# A nanobody against a Dyadobacter antidote protein

A leucine near the end of a helix lay at the heart of the binding site, in a hydrophobic patch bordered by charged and polar residues. The target was an XRE family plasmid maintenance system antidote protein from Dyadobacter, or possibly one domain of it. All structures and outcomes here were computed predictions, untested by experiment.

Target sequence: MDALTKLKLTAVPDTEWVKDAEYRQENRYWLRVSGTIALAVLRTLREKGITQREFAGLMGCSPQYISKIVKGSENLTLETICKMEKVLQIKLIETPFSHLHDEKHSSQAGQ

Starting nanobody, numbered sequentially along the chain: EVQLVESGGGLVKPGGSLRLSCAASGFTTRKSTMAWFRQAPGKEREFVSAIIGEDDTNYVDSVKGRFTISRDNAKNSLYLQMNSLRAEDTAVYYCAALARSRRRSRIHMYWGQGTLVTVSS

Predicted complex (target, then binder):
Amino acid sequence: MDALTKLKLTAVPDTEWVKDAEYRQENRYWLRVSGTIALAVLRTLREKGITQREFAGLMGCSPQYISKIVKGSENLTLETICKMEKVLQIKLIETPFSHLHDEKHSSQAGQ
Amino acid sequence: EVQLVESGGGLVKPGGSLRLSCAASGFTTRKSTMAWFRQAPGKEREFVSAIIGEDDTNYVDSVKGRFTISRDNAKNSLYLQMNSLRAEDTAVYYCAALARSRRRSRIHMYWGQGTLVTVSS
């Protein structure tokens, strides 16, 4: 059995792992953003005393979906992000125009 | 400081109605995330309904079309109108809110002591 054939036989059990790694690499930029949002959400739940099950209820979704969000692997819609911001009363995303909006409404520090 | 006081629970026959009230103090209810949860004997506390921001609402599927959450910011109060009550609605109902106490800079989830609703023949 030559080396190439042996490598193919040993690689078959790992093809799903290889495909998953390629997916993560191809999508790394938005996965990084999703991971950052997940960290902010998880920290917020801990700080505010909200369980993931309670948060799922407030969000109108399943606890399984919340688990996916906090693992950082979910491609979140803007609608979902904005809803999380409203429910938790925090900011999760900004654009360059977000600072202009803040100046129009208030100059108060530290909220 | 932050307090939530539920009232309006009681004994009612199946098919009946009750209106729960939650008087809030120590924070303003305007734009606050507020909710009702319930806990039946021997079960975990479960989500019932929430009001988020000014008027966005969510309901657990089992109460949709029967229960209506509302808020009166002038009275600093949250309500749950419960119609077409069923035996499985029997539980202690809790008011909950994300609020900032005057002594703390951070928002926390606060809970009332609960009001008992019993639906029985």

That leucine, target Leu58, met binder Phe47, Ala50 and Asn58. The binder's CDR1 and CDR2 loops reached target Lys86, Val87 and Gln89, while CDR3 covered target Lys48 and Ile50. Each variant was compared with the baseline, the best design up to that point.

## Arg100Pro

Binder Arg100, in CDR3, had no stable contact with the target. With proline there, the variant ranked worse and could not be placed reliably. Proline restricts the backbone and lacks an amide hydrogen, so it may have distorted the loop.

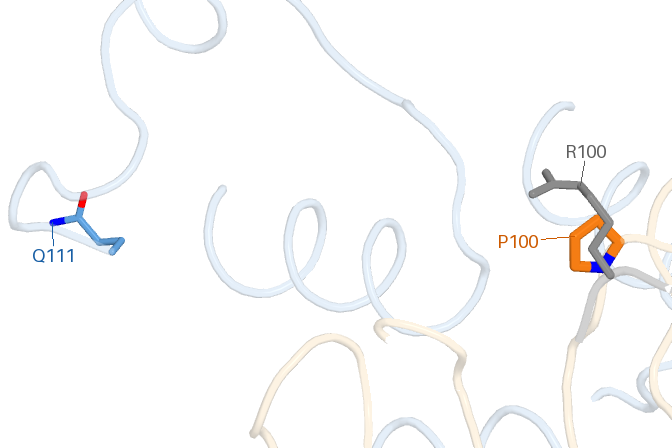
Arg100Pro near target Gln111, with the old side chain in gray, the new one in orange and the target in blue. Here and below, any dashes link polar atoms that lie close in one sampled model; the text follows the consensus of the predictions, so the two can differ.

## Asp56Glu, Leu98Ile, Arg103Gly and Met109Ser

Binder Asp56 formed a salt bridge with target Lys86, and binder Leu98 rested against target Lys48, Ile50 and Leu88. Binder Arg103 had no lasting partner, while Met109 lay against target Ile50 and shared a backbone hydrogen bond with target Lys48.

The predicted effect of replacing all four was negative, and no dependable binding geometry emerged. Serine may have been too small to cover target Ile50, but its effect was not isolated.

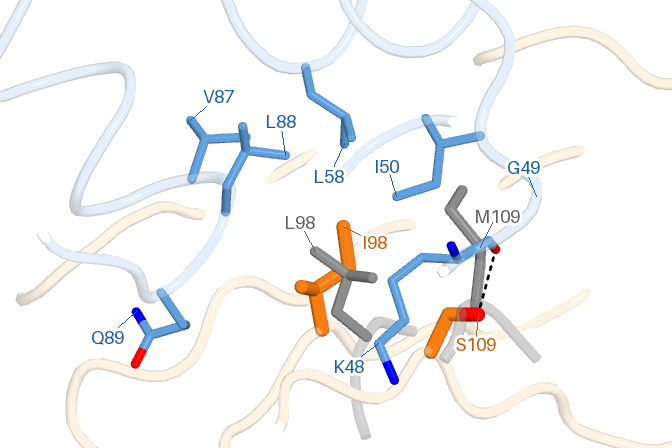
Leu98Ile and Met109Ser among target residues including Lys48, Ile50 and Leu88.

## Met34Leu, Arg103Ser, Ile107Ala and Met109Ser

Binder Met34 and Arg103 made no persistent target contacts. Binder Ile107 leaned on target Lys48 and Gln89, and binder Met109 engaged target Lys48 and Ile50.

Computed binding went down, and the nanobody's position was uncertain. Met109Ser was shared with the previous variant, which made it a suspect without proving it responsible.

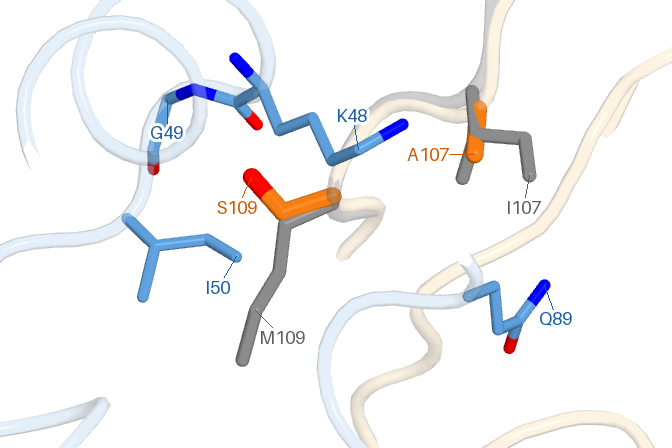
Ile107Ala and Met109Ser overlaid on the earlier design's pose, with target Lys48, Ile50 and Gln89.

## Arg100Gln

Neutral glutamine replaced binder Arg100, which had no regular target partner. The variant ranked better and became the baseline.

Gln100 did not engage the target either. However, binder His108 settled against target Lys48, while binder Ile107 eased away from target Gln89. The benefit probably came indirectly, through the arrangement of CDR3.

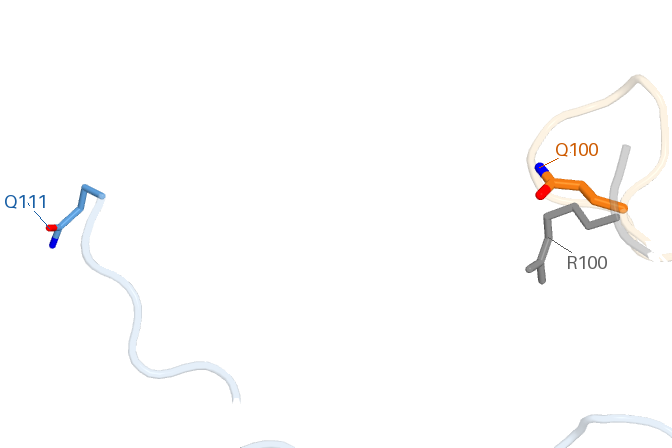
Arg100Gln shown with target Gln111.

## Ile107Ala

Binder Ile107 now only grazed target Glu47, Lys48 and Gln89. Trimming it to alanine was computed to be favorable, and the substitution was carried forward.

Ala107 still brushed target Lys48 and Gln89. Binder Arg106 gained a salt bridge with target Glu47 while approaching the like-charged target Arg43, and binder Asn58 lost a hydrogen bond to target Lys83. Removing bulk that contributed little packing may have let the loop sit more comfortably.

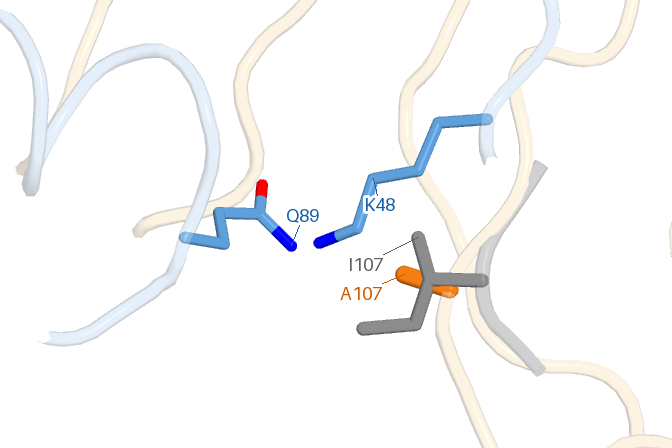
Ile107Ala beside target Lys48 and Gln89.

## Gln100Arg

Binder Gln100, without a stable target contact, was changed back to arginine. Predicted affinity was lower, so glutamine stayed.

Arg100 again found no partner, although binder Ala50 gained packing against target Leu58. The result agreed with the earlier preference for glutamine, but the contacts did not explain it.

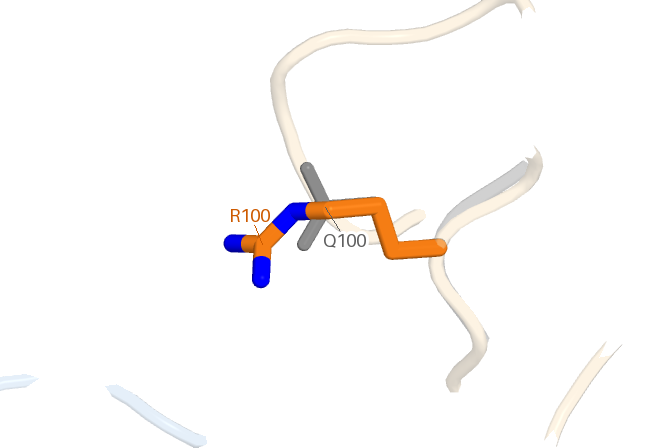
Gln100Arg, with no target residue close enough to be drawn.

## Asn58Trp

Binder Asn58, in CDR2, hydrogen-bonded to the backbone of target Leu58 and lay against target Gly60. With tryptophan in its place, the variant ranked far worse.

Trp58 kept the hydrogen bond and pressed against target Leu58, Met59 and Lys83, but binder Thr33 lost its packing with target Leu58. The large ring may have disturbed the neighboring fit. New contacts alone were thus a poor guide to the outcome.

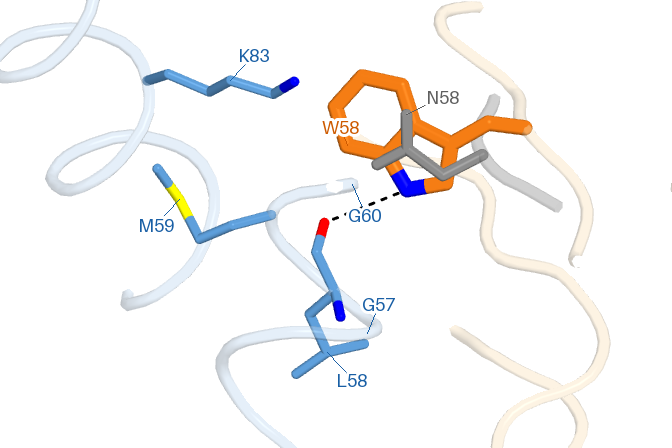
Asn58Trp with target Gly57, Leu58, Met59, Gly60 and Lys83.

## Lys31Glu, Asn58Arg, Arg106Ser and His108Asp

Binder Lys31 skimmed target Gln89, and binder Asn58 held the backbone of target Leu58. Binder Arg106 paired with target Glu47 near target Arg43, while binder His108 rested on target Lys48.

Together the substitutions had a strongly negative predicted effect and left no reliable model of the complex. Crowding at position 58 or lost packing at 108 could have contributed.

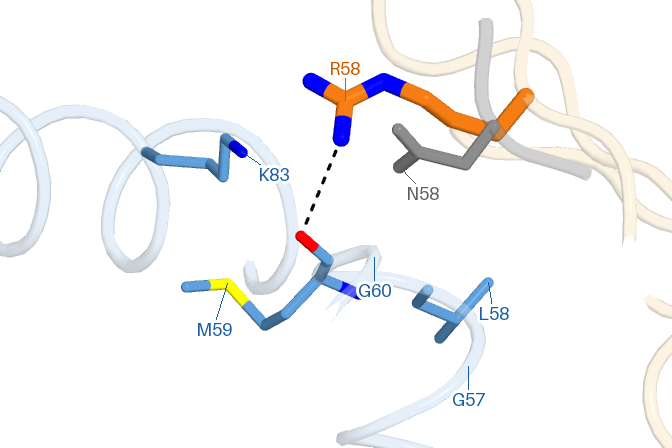
Asn58Arg near target Leu58, Gly60 and Lys83.

## Thr33Ser, Gly53Arg, Arg106Glu and Ala107Arg

Binder Thr33 touched target Leu58 and hydrogen-bonded with target Val87 and Gln89. Binder Arg106 was paired with target Glu47. Binder Gly53 lightly contacted target Lys86, as binder Ala107 did target Lys48 and Gln89.

Computed binding fell sharply, and the placement was uncertain. Repulsion was a plausible cause, since the changes put arginines near target lysines and a glutamate near a target glutamate.

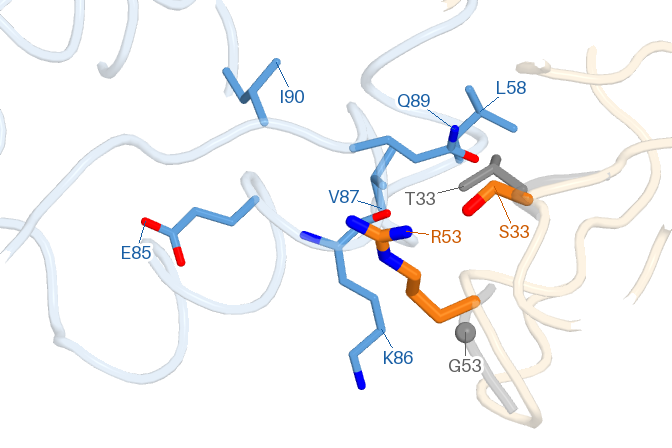
Thr33Ser and Gly53Arg overlaid on the earlier design's pose, with target Leu58, Lys86, Val87 and Gln89.

## Asp56Glu

Binder Asp56, the salt-bridge partner of target Lys86, was lengthened by one methylene group. Predicted affinity was essentially unchanged, and the baseline kept aspartate.

Glu56 reached both target Lys83 and Lys86. Surface salt bridges often yield little because water competes for the charges, which may explain why the extra pairing brought no clear gain.

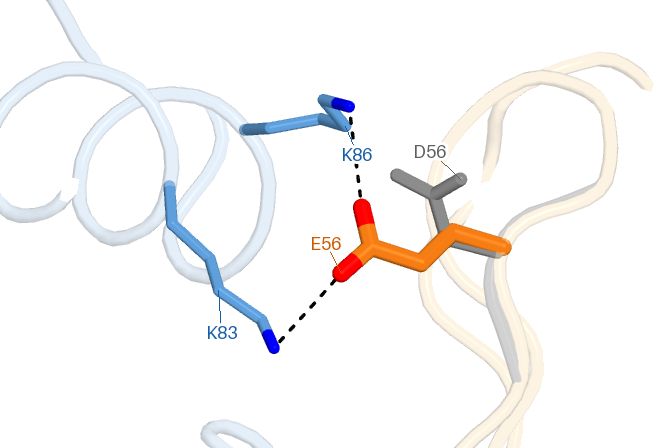
Asp56Glu with target Lys83 and Lys86.

## Thr33Gly, Ala50Ser, Ile52Pro and Asp56Leu

Binder Thr33 engaged target Leu58, Val87 and Gln89, while binder Ala50 only just reached target Leu58. Binder Ile52 covered target Lys86 and Val87, and binder Asp56 paired with that lysine.

The combination was computed to be highly unfavorable, with no trustworthy bound arrangement. It removed a hydroxyl, a branched hydrophobic side chain and a complementary charge at once, so several losses may have added up.

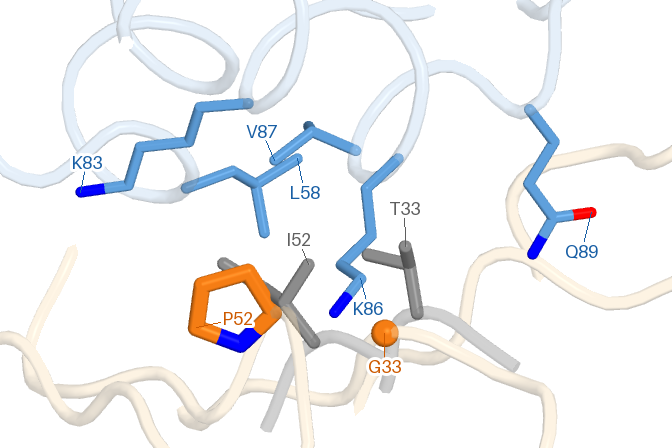
Ile52Pro and Thr33Gly with target Leu58, Lys86, Val87 and Gln89.

## Arg106Ser

Binder Arg106 lay near both an opposite charge, target Glu47, and a like charge, target Arg43. The serine variant ranked about the same and was not adopted.

Ser106 made no lasting target contact. Attraction and repulsion may have roughly canceled, leaving the arginine dispensable.

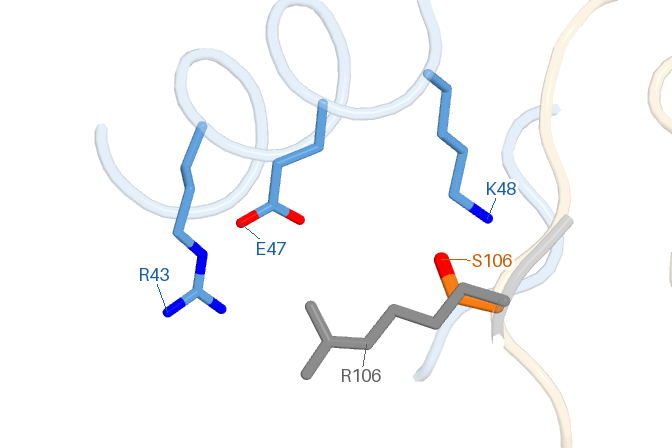
Arg106Ser with target Arg43, Glu47 and Lys48.

## His108Asn

Binder His108 lay against target Lys48. When it became asparagine, predicted affinity was much lower.

Asn108 scarcely reached the lysine. A backbone hydrogen bond to target Lys48 appeared at binder Ala107 and disappeared at binder Met109. Packing was also lost between binder Thr33 and target Leu58, and between binder Leu98 and target Gln89. In this loop sequence, histidine seemed to support the wider fit.

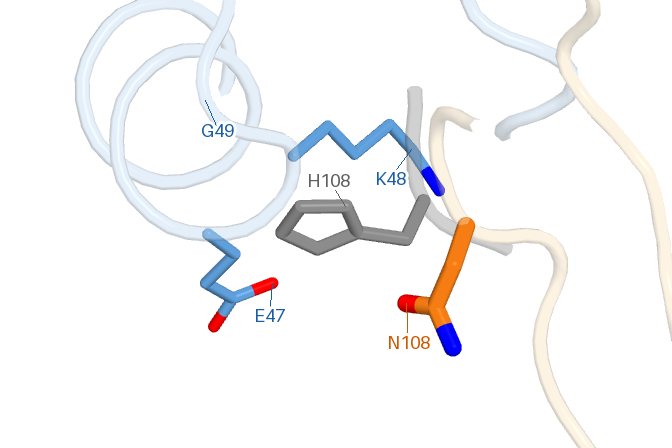
His108Asn beside target Glu47, Lys48 and Gly49.

## Leu98Tyr

Binder Leu98 nestled among target Lys48, Leu88 and Gln89, with its backbone hydrogen-bonded to the glutamine. Tyrosine had a large negative predicted effect.

The complex could not be modeled with confidence. A long, rigid ring with a polar tip was probably too much for the space that leucine had filled.

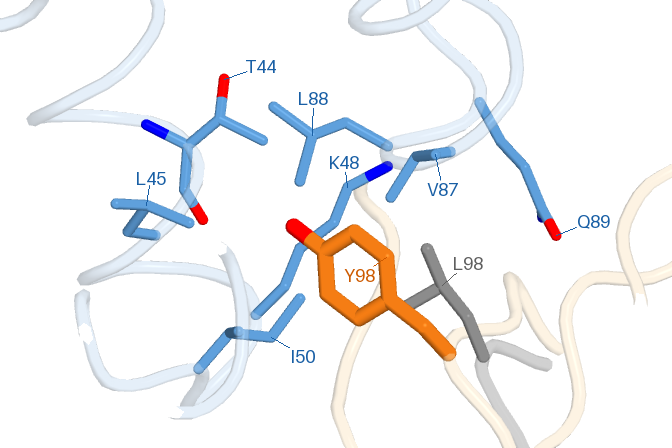
Leu98Tyr overlaid on the earlier design's pose, with target Lys48, Ile50, Leu88 and Gln89.

## Leu98Ile, Gln100Arg, Arg104Ser and His108Asn

Binder Leu98 contacted target Lys48, Leu88 and Gln89, and binder His108 touched the same lysine. Binder Gln100 and Arg104 had no stable partners. Computed binding went up, and all four substitutions entered the baseline.

Ile98 kept leucine's packing partners but not its backbone hydrogen bond. Arg100 now lay against target Gln89 and hydrogen-bonded to its side chain and backbone, while Ser104 and Asn108 made no persistent contacts. Binder Ala107 gained packing with target Gln89 and a backbone hydrogen bond to target Lys48, and binder Arg45 bonded to the backbone of target Gly49. Binder Met109 lost its backbone bond to target Lys48, and binder Thr33 lost its hold on target Leu58 and Gln89.

Gln100Arg and His108Asn had each been unfavorable alone, so context mattered. The combination may have reshaped CDR3 so that arginine could reach target Gln89, but no single substitution could be credited.

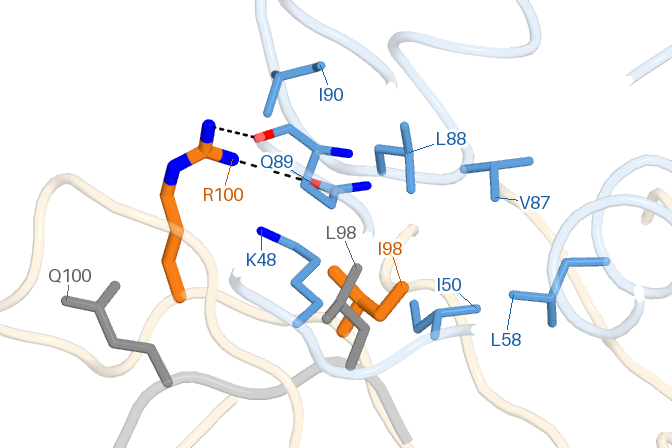
Leu98Ile and Gln100Arg among target residues including Lys48, Leu88 and Gln89.

## Ile52Leu

Binder Ile52, resting on target Lys86 and Val87, was exchanged for its isomer leucine. The variant ranked worse, and isoleucine was retained.

Leu52 touched the same residues, but binder Arg100 lost its packing against target Gln89. Moving the side-chain branch may have shifted how the nanobody sat on this stretch of the target.

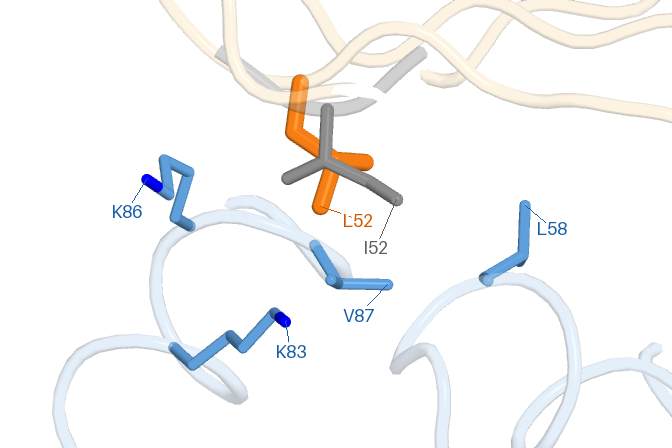
Ile52Leu with target Leu58, Lys83, Lys86 and Val87.

## The resulting design

The best design carried Leu98Ile, Arg104Ser, Ile107Ala and His108Asn, with position 100 back at its original arginine. It ranked far better than the start, and its interface was predicted with moderate confidence.

Final sequence: EVQLVESGGGLVKPGGSLRLSCAASGFTTRKSTMAWFRQAPGKEREFVSAIIGEDDTNYVDSVKGRFTISRDNAKNSLYLQMNSLRAEDTAVYYCAAIARSRRSSRANMYWGQGTLVTVSS

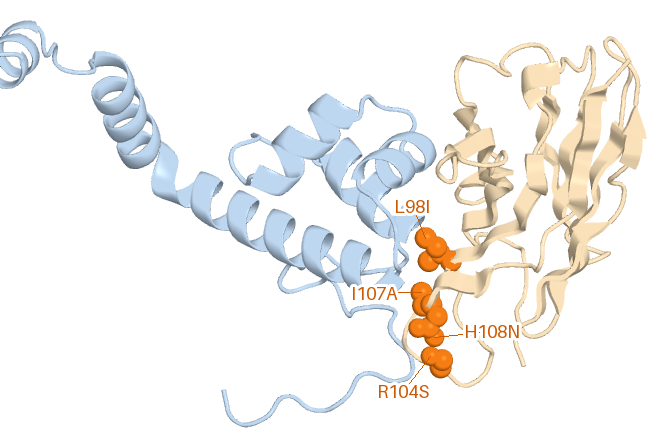
The whole final complex, with the target in pale blue, the binder in pale orange and side chains that differ from the start as orange spheres.

## What this target wanted from a binder

The predictions favored close-fitting hydrophobic side chains supported by hydrogen bonds to the target backbone. Binder Phe37 and Phe47 covered target Leu58, while binder Glu44 and Arg45 paired with target Arg53 and Glu54, although these framework positions were never varied. Isoleucine was preferred to leucine at binder position 52, and compact asparagine to tryptophan at 58. Binder Thr33 bonded to the backbone of target Lys86 and Val87, and binder Met109 covered target Lys48 and Ile50, but neither was changed alone.

In CDR3, the predictions favored a medium aliphatic residue at 98 and small alanine at 107. Arg100 and Asn108 belonged to a favorable design only when introduced together with Ile98 and Ser104. As single choices, glutamine and histidine ranked better. Lengthening the acid at binder position 56 or removing the charge at 106 made little computed difference.

The predictions argued against large aromatic rings at binder positions 58 and 98 and against proline at 100. Less certainly, they also disfavored serine at 109 and new charges facing like charges on the target.